Scientist: The target is L-rhamnose mutarotase from Actinomycetes: MVSTPTVDQILNDTTQKSDSRCGFVLRVREDKLDEYLQAHCHVWEEMRDALSRSGWRNYSLFVDPETAVVFGYFEADDVWQAMNCMENEEINTKWQAEMAQYFVQPDGGTNYFLSQYFYLQ

The starting binder is this nanobody: DVQLVESGGGLVQPGGSLRLSCVASGFDLRFYPMGWVRQAPGKGLEWVSEILMAIIIAYADSVKGRFAISRDNAKNTLYLQMNRLKPEDTAVYYCARGEDGPSGKFYAGQGTQVTVSS

Predicted structure:
Amino acid sequence: MVSTPTVDQILNDTTQKSDSRCGFVLRVREDKLDEYLQAHCHVWEEMRDALSRSGWRNYSLFVDPETAVVFGYFEADDVWQAMNCMENEEINTKWQAEMAQYFVQPDGGTNYFLSQYFYLQ
Amino acid sequence: DVQLVESGGGLVQPGGSLRLSCVASGFDLRFYPMGWVRQAPGKGLEWVSEILMAIIIAYADSVKGRFAISRDNAKNTLYLQMNRLKPEDTAVYYCARGEDGPSGKFYAGQGTQVTVSS
């Protein structure tokens, strides 16, 4: 029998991923999706400044309105360092406390990072 | 291999404070959804806090304003600062690493007992 690579082997061995790109999934409550999206129509100026100061670039949030699943994507010189800088921003703590009401509780599944398996420059 | 070791529990009076620690080994805790799960006597599991680096910092309604999750990346250690403790906070507290996806599955340590009693 010919062995085929598992999903884990493919994702671990890929050269297509980088520390410059980050994708993640947010699980928003369906009954609160409207409020969640409305909050993003007027993201606090201080929050926008903190994202820029922390090195986040090309930050996009995508939503499937039927499932209330949000896909996030951003770039930075090093996404883990950029996230660490943002995590130390007091405004991010306040923003996340404000947003927490919109998410499905973790016992229904956590929010999570995605694995990249393809990249075309 | 993946290990999570909790510590810092104990007996405390109502209104008191404790800080729980969780040392992770076998993985870098920054790259995973992390949190604290508790189990009160005769009850099911309850997530009390979730952290996904910079993107999620969340708490159960019952602990908001009293508990604070944090981590020290150099020590690969997760913390839970618990203030203004109440008898209903009595539980075994587990450090948890969520698996990717919607399953709700997670790794947990052996837990640390917190007892709030006068």
């Amino acid at each position: 029998m010919v062995s085929t690579p598992t999903v884990d082997q493919i994702l671990n061995d890929t050269t297509q991923k980088s520390d410059s790109r980050c994708g993640f999934v947010l699980r928003v409550r369906e009954d609160k999706l409207d409020e969640y999206l409305q909050a993003h129509c007027h993201v606090w100026e201080e929050m926008r400044d903190a994202l820029s100061r922390s090195g986040w670039r090309n930050y996009s949030l995508f939503v499937d309105p039927e499932t209330a699943v949000v896909f996030g994507y951003f770039e930075a010189d090093d996404v883990w360092q950029a996230m660490n800088c943002m995590e130390n921003e007091e405004i991010n703590t306040k923003w996340q406390a404000e947003m927490a009401q919109y998410f499905v509780q973790p016992d229904g599944g956590t929010n999570y990072f995605l694995s990249q398996y393809f990249y075309l420059q | 291999d993946v290990q999570l070791v909790e510590s810092g529990g104990g007996l405390v009076q109502p209104g008191g404070s404790l800080r729980l620690s969780c040392v992770a080994s076998g993985f870098d805790l920054r790259f995973y959804p992390m949190g604290w799960v508790r189990q009160a006597p005769g009850k099911g599991l309850e997530w009390v806090s979730e952290i996904l680096m910079a993107i999620i910092i969340a708490y159960a309604d019952s602990v908001k304003g009293r508990f604070a999750i944090s981590r020290d990346n150099a020590k690969n250690t997760l913390y839970l600062q618990m203030n203004r403790l109440k008898p209903e906070d009595t539980a075994v507290y587990y450090c948890a690493r969520g698996e990717d996806g919607p399953s709700g599955k997670f790794y947990a340590g052996q837990g640390t007992q917190v007892t709030v009693s006068s």

How does it sit, numbering each chain sequentially rather than by an antibody scheme?

Colleague: All the complexes are modeled, so structures and binding outcomes alike are predictions rather than measurements. Binder residues L52 to I56 lie against a largely hydrophobic target surface that includes F24, L26, M83 and F113. Around them, binder F31 meets target W80, binder E50 hydrogen-bonds to target N111, and binder R71 forms a salt bridge with target E87.

Scientist: Binder I55 rests against target F24, M83 and F113, with a backbone hydrogen bond to Q96. What does I55->T do?

Colleague: It is predicted to be strongly deleterious. The variant has no reliable placement on the target, so its contacts cannot be read. A smaller, polar side chain probably suits this hydrophobic patch poorly.

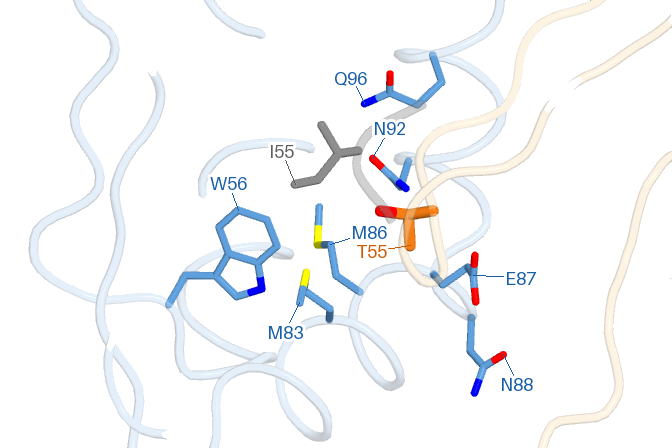
I55->T is laid onto the parent's pose near target M83 and Q96, with the old side chain gray, the new one orange and target residues blue. Here and below, any dashes link polar atoms that lie close in one sampled model; only those that persist from model to model count as bonds in the text.

Scientist: What about F31->K + Y59->P? Binder F31 touches target W80, while binder Y59 has no consistent partner.

Colleague: The pair is predicted to be beneficial and becomes the parent, the design that further substitutions build on. K31 keeps the W80 contact, and P59 reaches target A100. The pose shifts, bringing binder R30 onto W80 and taking binder P33 and W47 off target T110. Either substitution could be responsible.

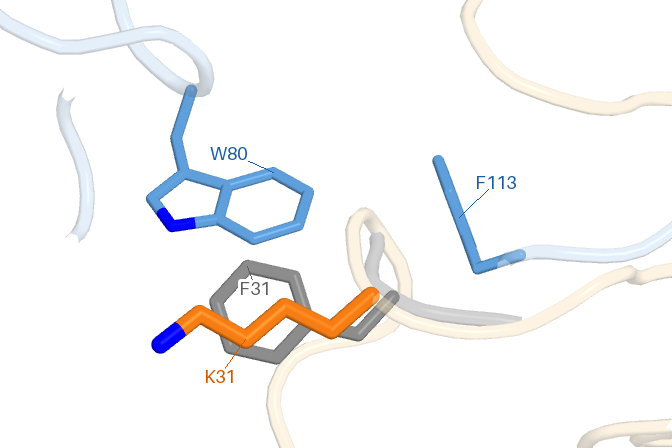
F31->K is shown beside target W80 and F113.

Scientist: Binder G101 only grazes target Y112 and F113. How does G101->N fare?

Colleague: It is predicted to be neutral, so glycine stays. Asparagine just brushes target L11 and S115, apparently too peripheral to matter.

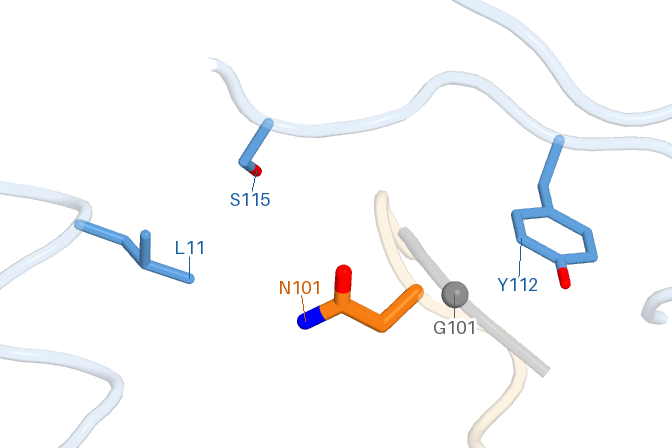
G101->N appears with target L11, Y112 and S115.

Scientist: Take R30->I + I55->F. Binder R30 contacts target W80 and N84 and hydrogen-bonds to the W80 backbone, while I55 now leans on target W56.

Colleague: This variant is predicted to be beneficial, and both substitutions carry forward. I30 gives up the hydrogen bond but lies against target W80 and M83. F55 meets target F24, W56 and Y59, and binder A54 picks up target M86. A ring plausibly fills that aromatic cluster better, though I30 may contribute too.

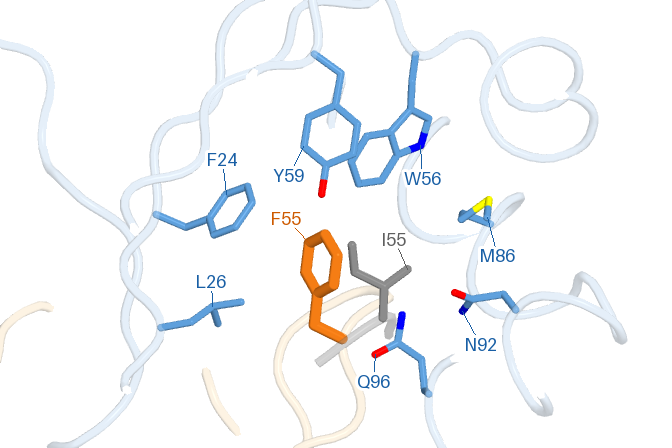
I55->F is shown among target F24, W56 and Y59.

Scientist: And P33->A + I57->L? Both binder residues touch target N111, P33 only faintly.

Colleague: Together they are predicted to be deleterious. A33 remains marginal, while L57 keeps N111 and adds target F103. The contacts do not explain the loss.

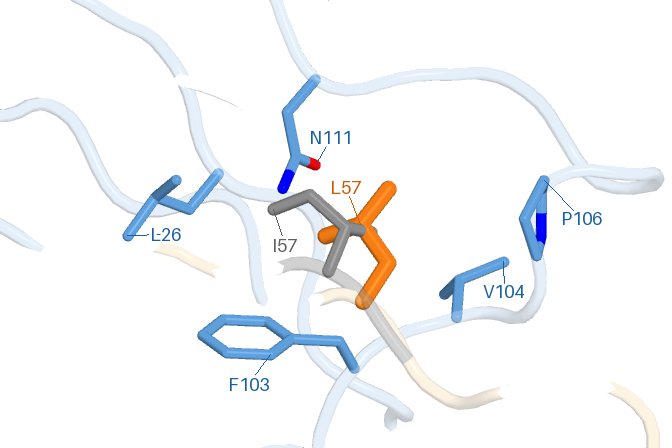
I57->L appears beside target F103 and N111.

Scientist: Binder K31 sits on target W80, and F55 on target F24, W56 and Y59. What happens with K31->L + F55->I?

Colleague: That is predicted to be deleterious. L31 still touches W80. I55 gains a backbone hydrogen bond to target Q96 but retains only F24 of the aromatic cluster, and that lost packing is a likely cost.

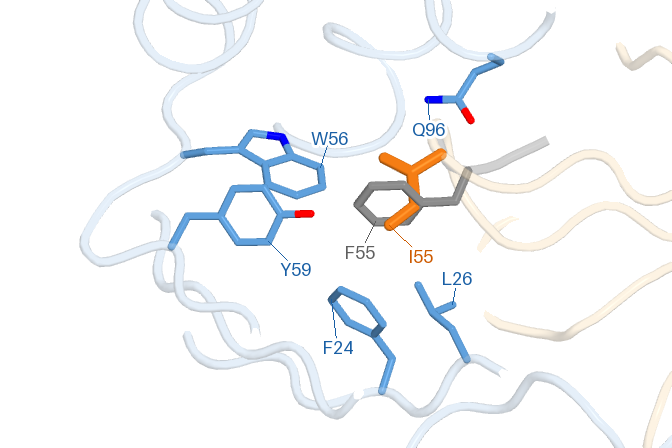
F55->I is drawn with target F24, W56, Y59 and Q96.

Scientist: Consider I30->E + I56->L. Binder I30 lies against target W80 and M83, while I56 skims target Q96 and F103.

Colleague: The combination is predicted to be strongly deleterious. E30 hardly reaches target W80 and F113. L56 settles against target L26, F103 and N111, and binder F55 gains contacts, but binder M53 loses target F24. Charge beside a hydrophobic patch may hurt, as may the rearranged packing around L56.

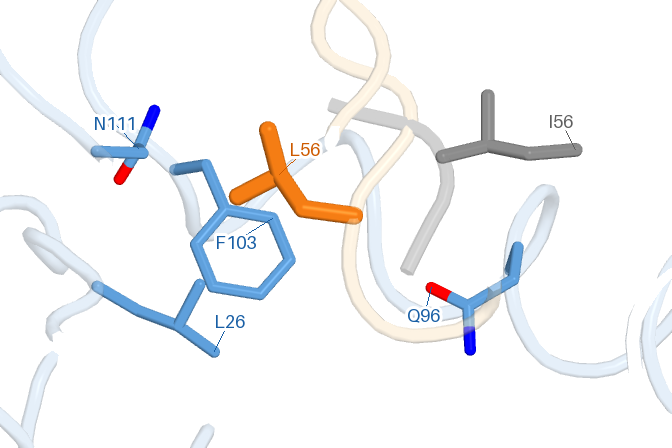
I56->L is shown near target L26, F103 and N111.

Scientist: What of K31->F + F55->I, again changing the residues on target W80 and the aromatic cluster?

Colleague: It is predicted to be deleterious. F31 touches target W80 and M83, while I55 keeps F24 and W56 but misses target Y59. Both variants that restore I55 fall behind, which points toward the ring mattering, although neither isolates it.

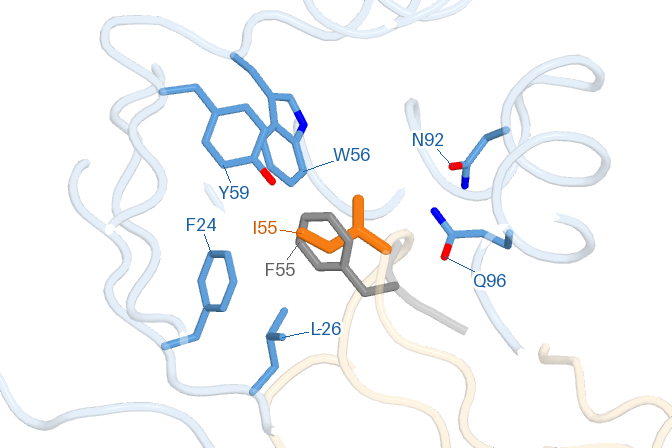
F55->I appears among target F24, W56 and Y59.

Scientist: Binder A54 contacts target M86 and E87, with a backbone hydrogen bond to N92, and G104 brushes target G108 and G109. How about A54->S + G104->Q?

Colleague: The pair is predicted to be neutral and is not kept. S54 retains only M86, and Q104 lightly touches target D107 to G109. The lost contacts seem dispensable here.

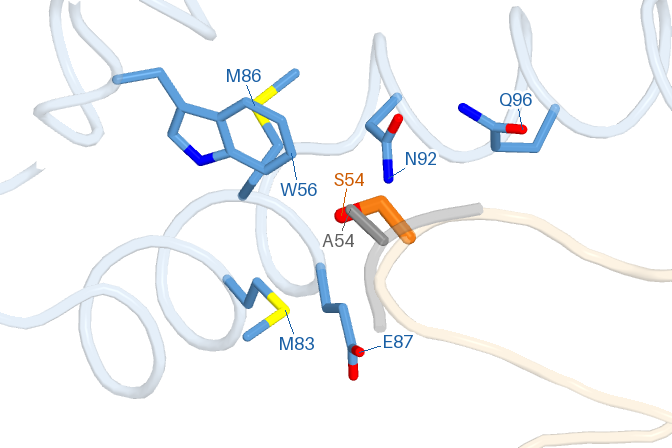
A54->S is drawn beside target M86, E87 and N92.

Scientist: And K31->Y + P33->V, with binder K31 on target W80 and P33 just reaching target N111?

Colleague: This one is predicted to be deleterious. Y31 stays on W80, V33 meets target Y112, and binder E50 gains hydrogen bonds to the target backbone while nearing the like-charged D107. These contacts offer no clear cause.

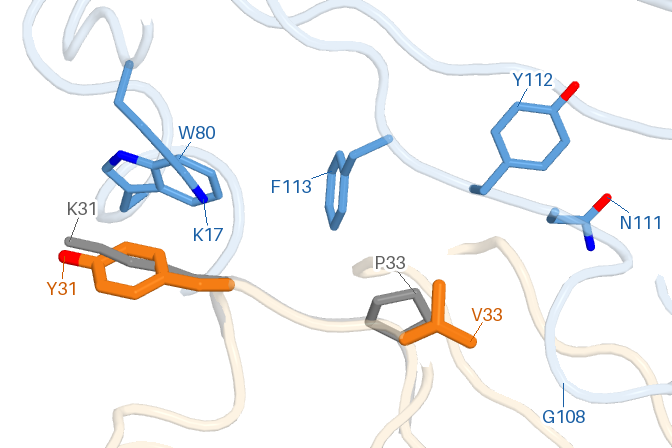
K31->Y + P33->V is shown with target W80, N111 and Y112.

Scientist: I30->V + P33->G shrinks the binder residue on target W80 and M83, and the one near target N111. What follows?

Colleague: The change is predicted to be neutral, so the parent stands. V30 holds M83, G33 grazes target F113, and binder E50 gains hydrogen bonds as binder A54 loses contacts. A smaller branched hydrophobe seems adequate at position 30.

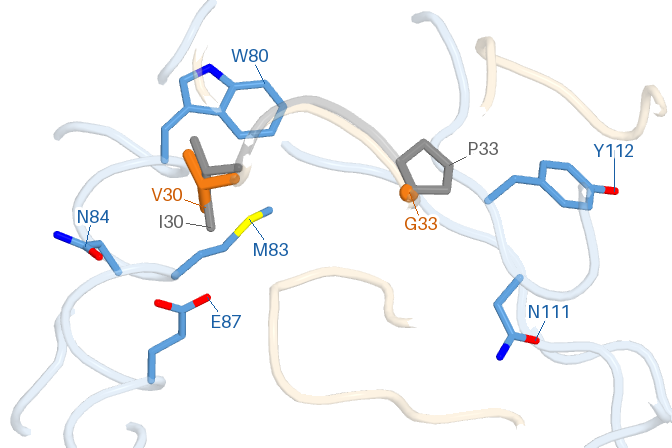
I30->V + P33->G appears with target W80, M83 and N111.

Scientist: What does I56->A do alone? Binder I56 makes only glancing contact with target Q96 and F103.

Colleague: It is predicted to be beneficial, giving a new parent. A56 lightly touches target L26, F103 and N111. Binder E50 gains hydrogen bonds to the backbone of target D107 and G108, despite D107's charge, while binder A54 loses its bond to target N92. Removing bulk that contributed little may let the surrounding interface seat better.

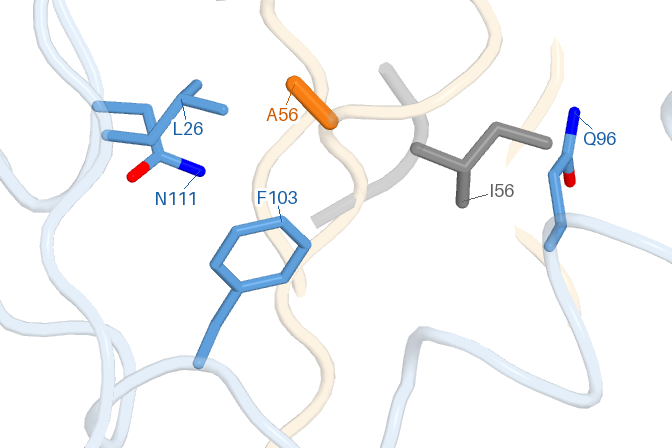
I56->A is shown near target L26, Q96, F103 and N111.

Scientist: Binder F55 occupies the aromatic cluster, and A58 rests on target T110. How does F55->P + A58->T compare?

Colleague: It is predicted to be strongly deleterious. P55 keeps only target W56, whereas T58 adds target P106 and a hydrogen bond to N111. Proline is the likelier cause, since it removes the aromatic ring and constrains the backbone.

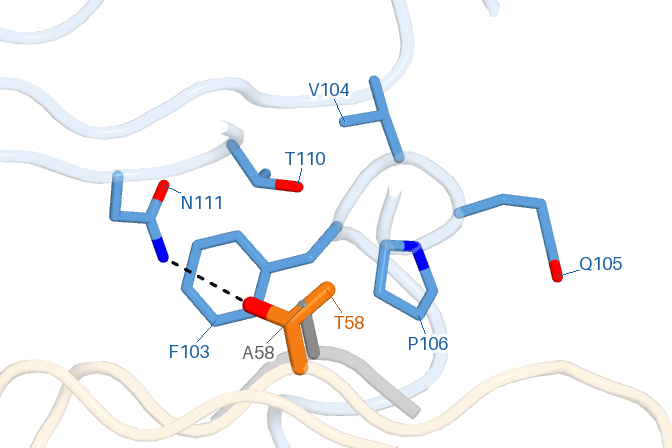
A58->T is drawn beside target P106, T110 and N111.

Scientist: Take A56->G + D100->S. Binder A56 skims target L26, F103 and N111, and D100 skims target F113 and S115.

Colleague: That variant is predicted to be deleterious, even though G56 makes a backbone hydrogen bond to N111. S100 still brushes F113. Glycine may leave the loop too flexible, but its effect is not isolated.

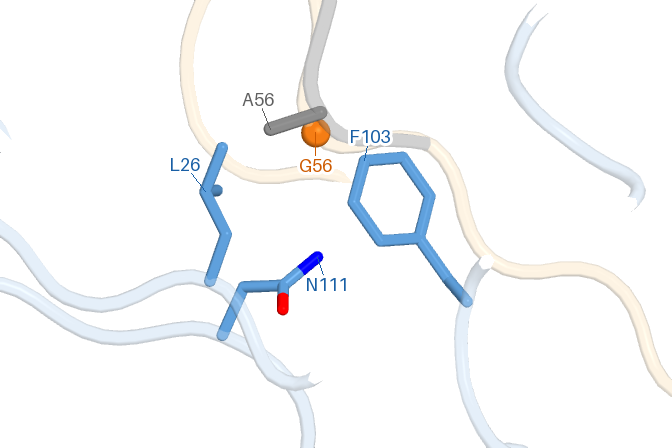
A56->G appears with target L26, F103 and N111.

Scientist: And D100->S + G104->Y? Binder D100 has those same light contacts, and G104 just reaches target G108.

Colleague: The pair is predicted to be neutral and is not carried forward. S100 remains marginal. Y104 lies against target D107 and G109 and hydrogen-bonds to D107, while binder G101 gains a backbone bond with target F113. Extra contacts at this edge apparently add little.

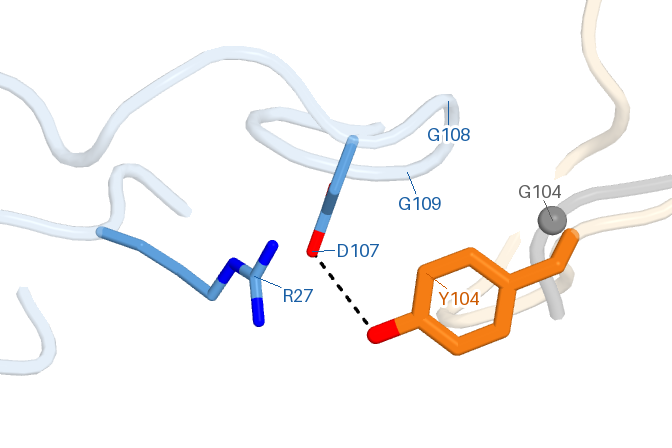
G104->Y is shown beside target D107, G108 and G109.

Scientist: Binder M53 nestles against target F24, M83 and F113. A54 touches target M86 and E87, its backbone bonded to Q96. What about M53->F + A54->E?

Colleague: It is predicted to be deleterious. F53 keeps the same partners, but E54 presses against target N92 and the negatively charged E87. Binder F55 also trades target F24 for M47, L51 and W95. Charge repulsion is a plausible cause, as is crowding by the larger side chains.

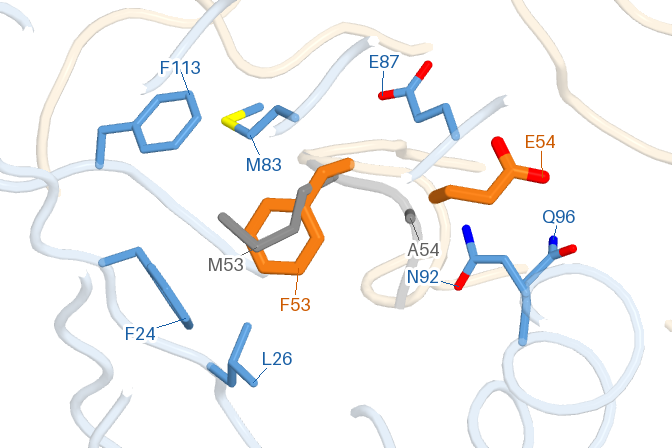
M53->F + A54->E is drawn with target F24, M83, E87 and F113.

Scientist: Binder I30 now contacts target W80, M83 and N84. What does I30->Y give?

Colleague: The substitution is predicted to be deleterious. Y30 keeps only W80, binder F55 loses target Y59, and binder I57 loses target Q96. The large ring probably fits poorly and disturbs packing farther away.

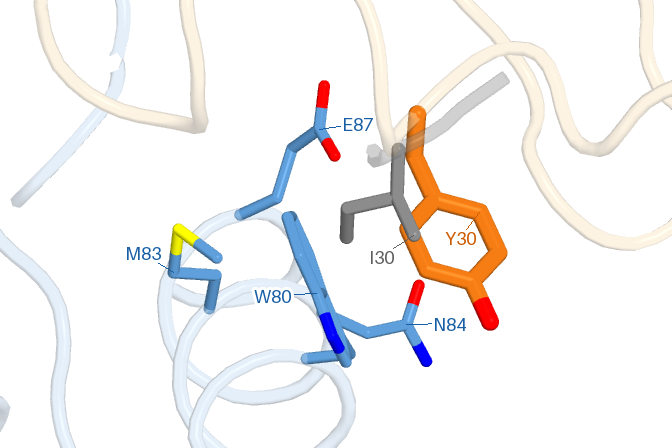
I30->Y appears near target W80, M83 and N84.

Scientist: Consider L52->Y + M53->H. Binder L52 spans target N111, Y112 and F113, beside M53 on target F24, M83 and F113.

Colleague: Together they are predicted to be strongly deleterious. Y52 retains only N111, and H53 exchanges M83 for target L26. This surface seems to prefer pliable nonpolar side chains to rigid rings with polar groups, though the two effects cannot be separated.

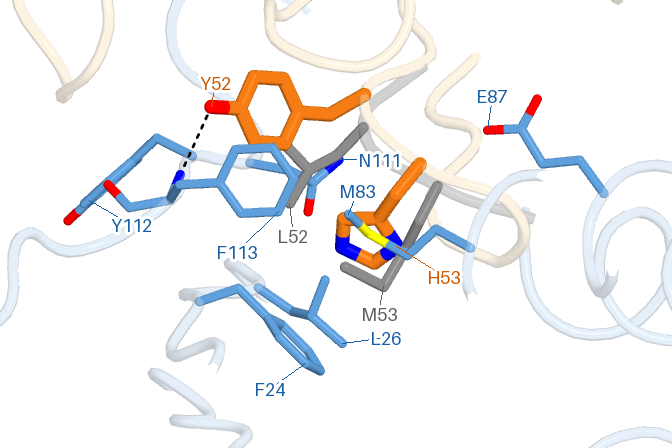
L52->Y + M53->H is shown with target F24, L26, M83, N111 and F113.

Scientist: What does A58->T do by itself, where binder A58 rests on target T110?

Colleague: It is predicted to be neutral, so alanine stays. T58 keeps T110, adds target Q105 and P106, and hydrogen-bonds to N111 without evident gain. That tolerance suggests proline drives the loss in F55->P + A58->T.

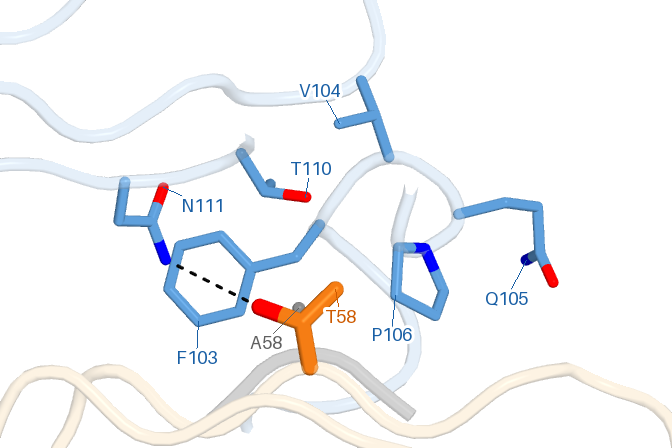
A58->T is drawn with target Q105, P106, T110 and N111.

Scientist: Which design comes out best overall?

Colleague: The parent carrying R30->I + F31->K + I55->F + I56->A + Y59->P. It is predicted to be far better than the start, with a confidently modeled interface. Its sequence is: DVQLVESGGGLVQPGGSLRLSCVASGFDLIKYPMGWVRQAPGKGLEWVSEILMAFAIAPADSVKGRFAISRDNAKNTLYLQMNRLKPEDTAVYYCARGEDGPSGKFYAGQGTQVTVSS

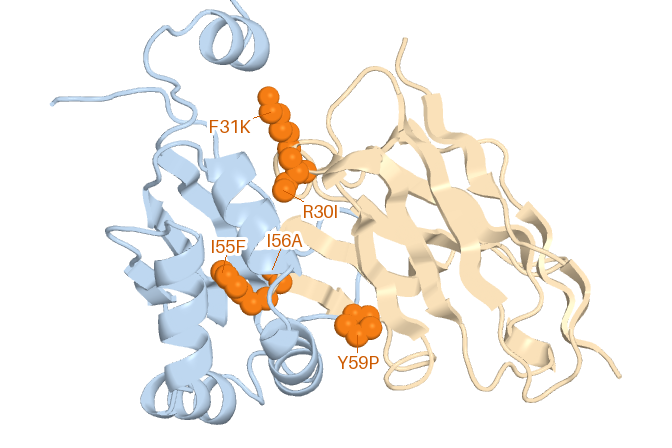
The whole final complex shows the target in pale blue and the binder in pale orange, with side chains that differ from the start as orange spheres.

Scientist: So what does this target want from a binder?

Colleague: The predictions favor a hydrophobic core of well-matched sizes. That means phenylalanine at binder position 55 against target F24, W56 and Y59, leucine at 52 along target N111 to F113, and methionine at 53 against target F24, M83 and F113. Position 30 suits isoleucine or valine near target M83. Position 54 suits a small uncharged residue, and at 56 alanine beats isoleucine, the only gain traced to a single substitution.

Around that core, the best model has binder K31 on target W80 and binder P59 on target A100, favored as a pair. Binder E50 hydrogen-bonds to the target's D107 to T110 loop, and binder D61 and R71 form salt bridges with target R29 and E87, respectively, though no variant tests those binder residues.

The predictions argue against threonine at 55 and tyrosine at 30. With less certainty, because they come in pairs, they also disfavor proline at 55, glutamate at 30 or 54, polar rings at 52 and 53, and glycine at 56. Larger side chains at 58, 101 and 104 bring no predicted benefit, even when they add contacts.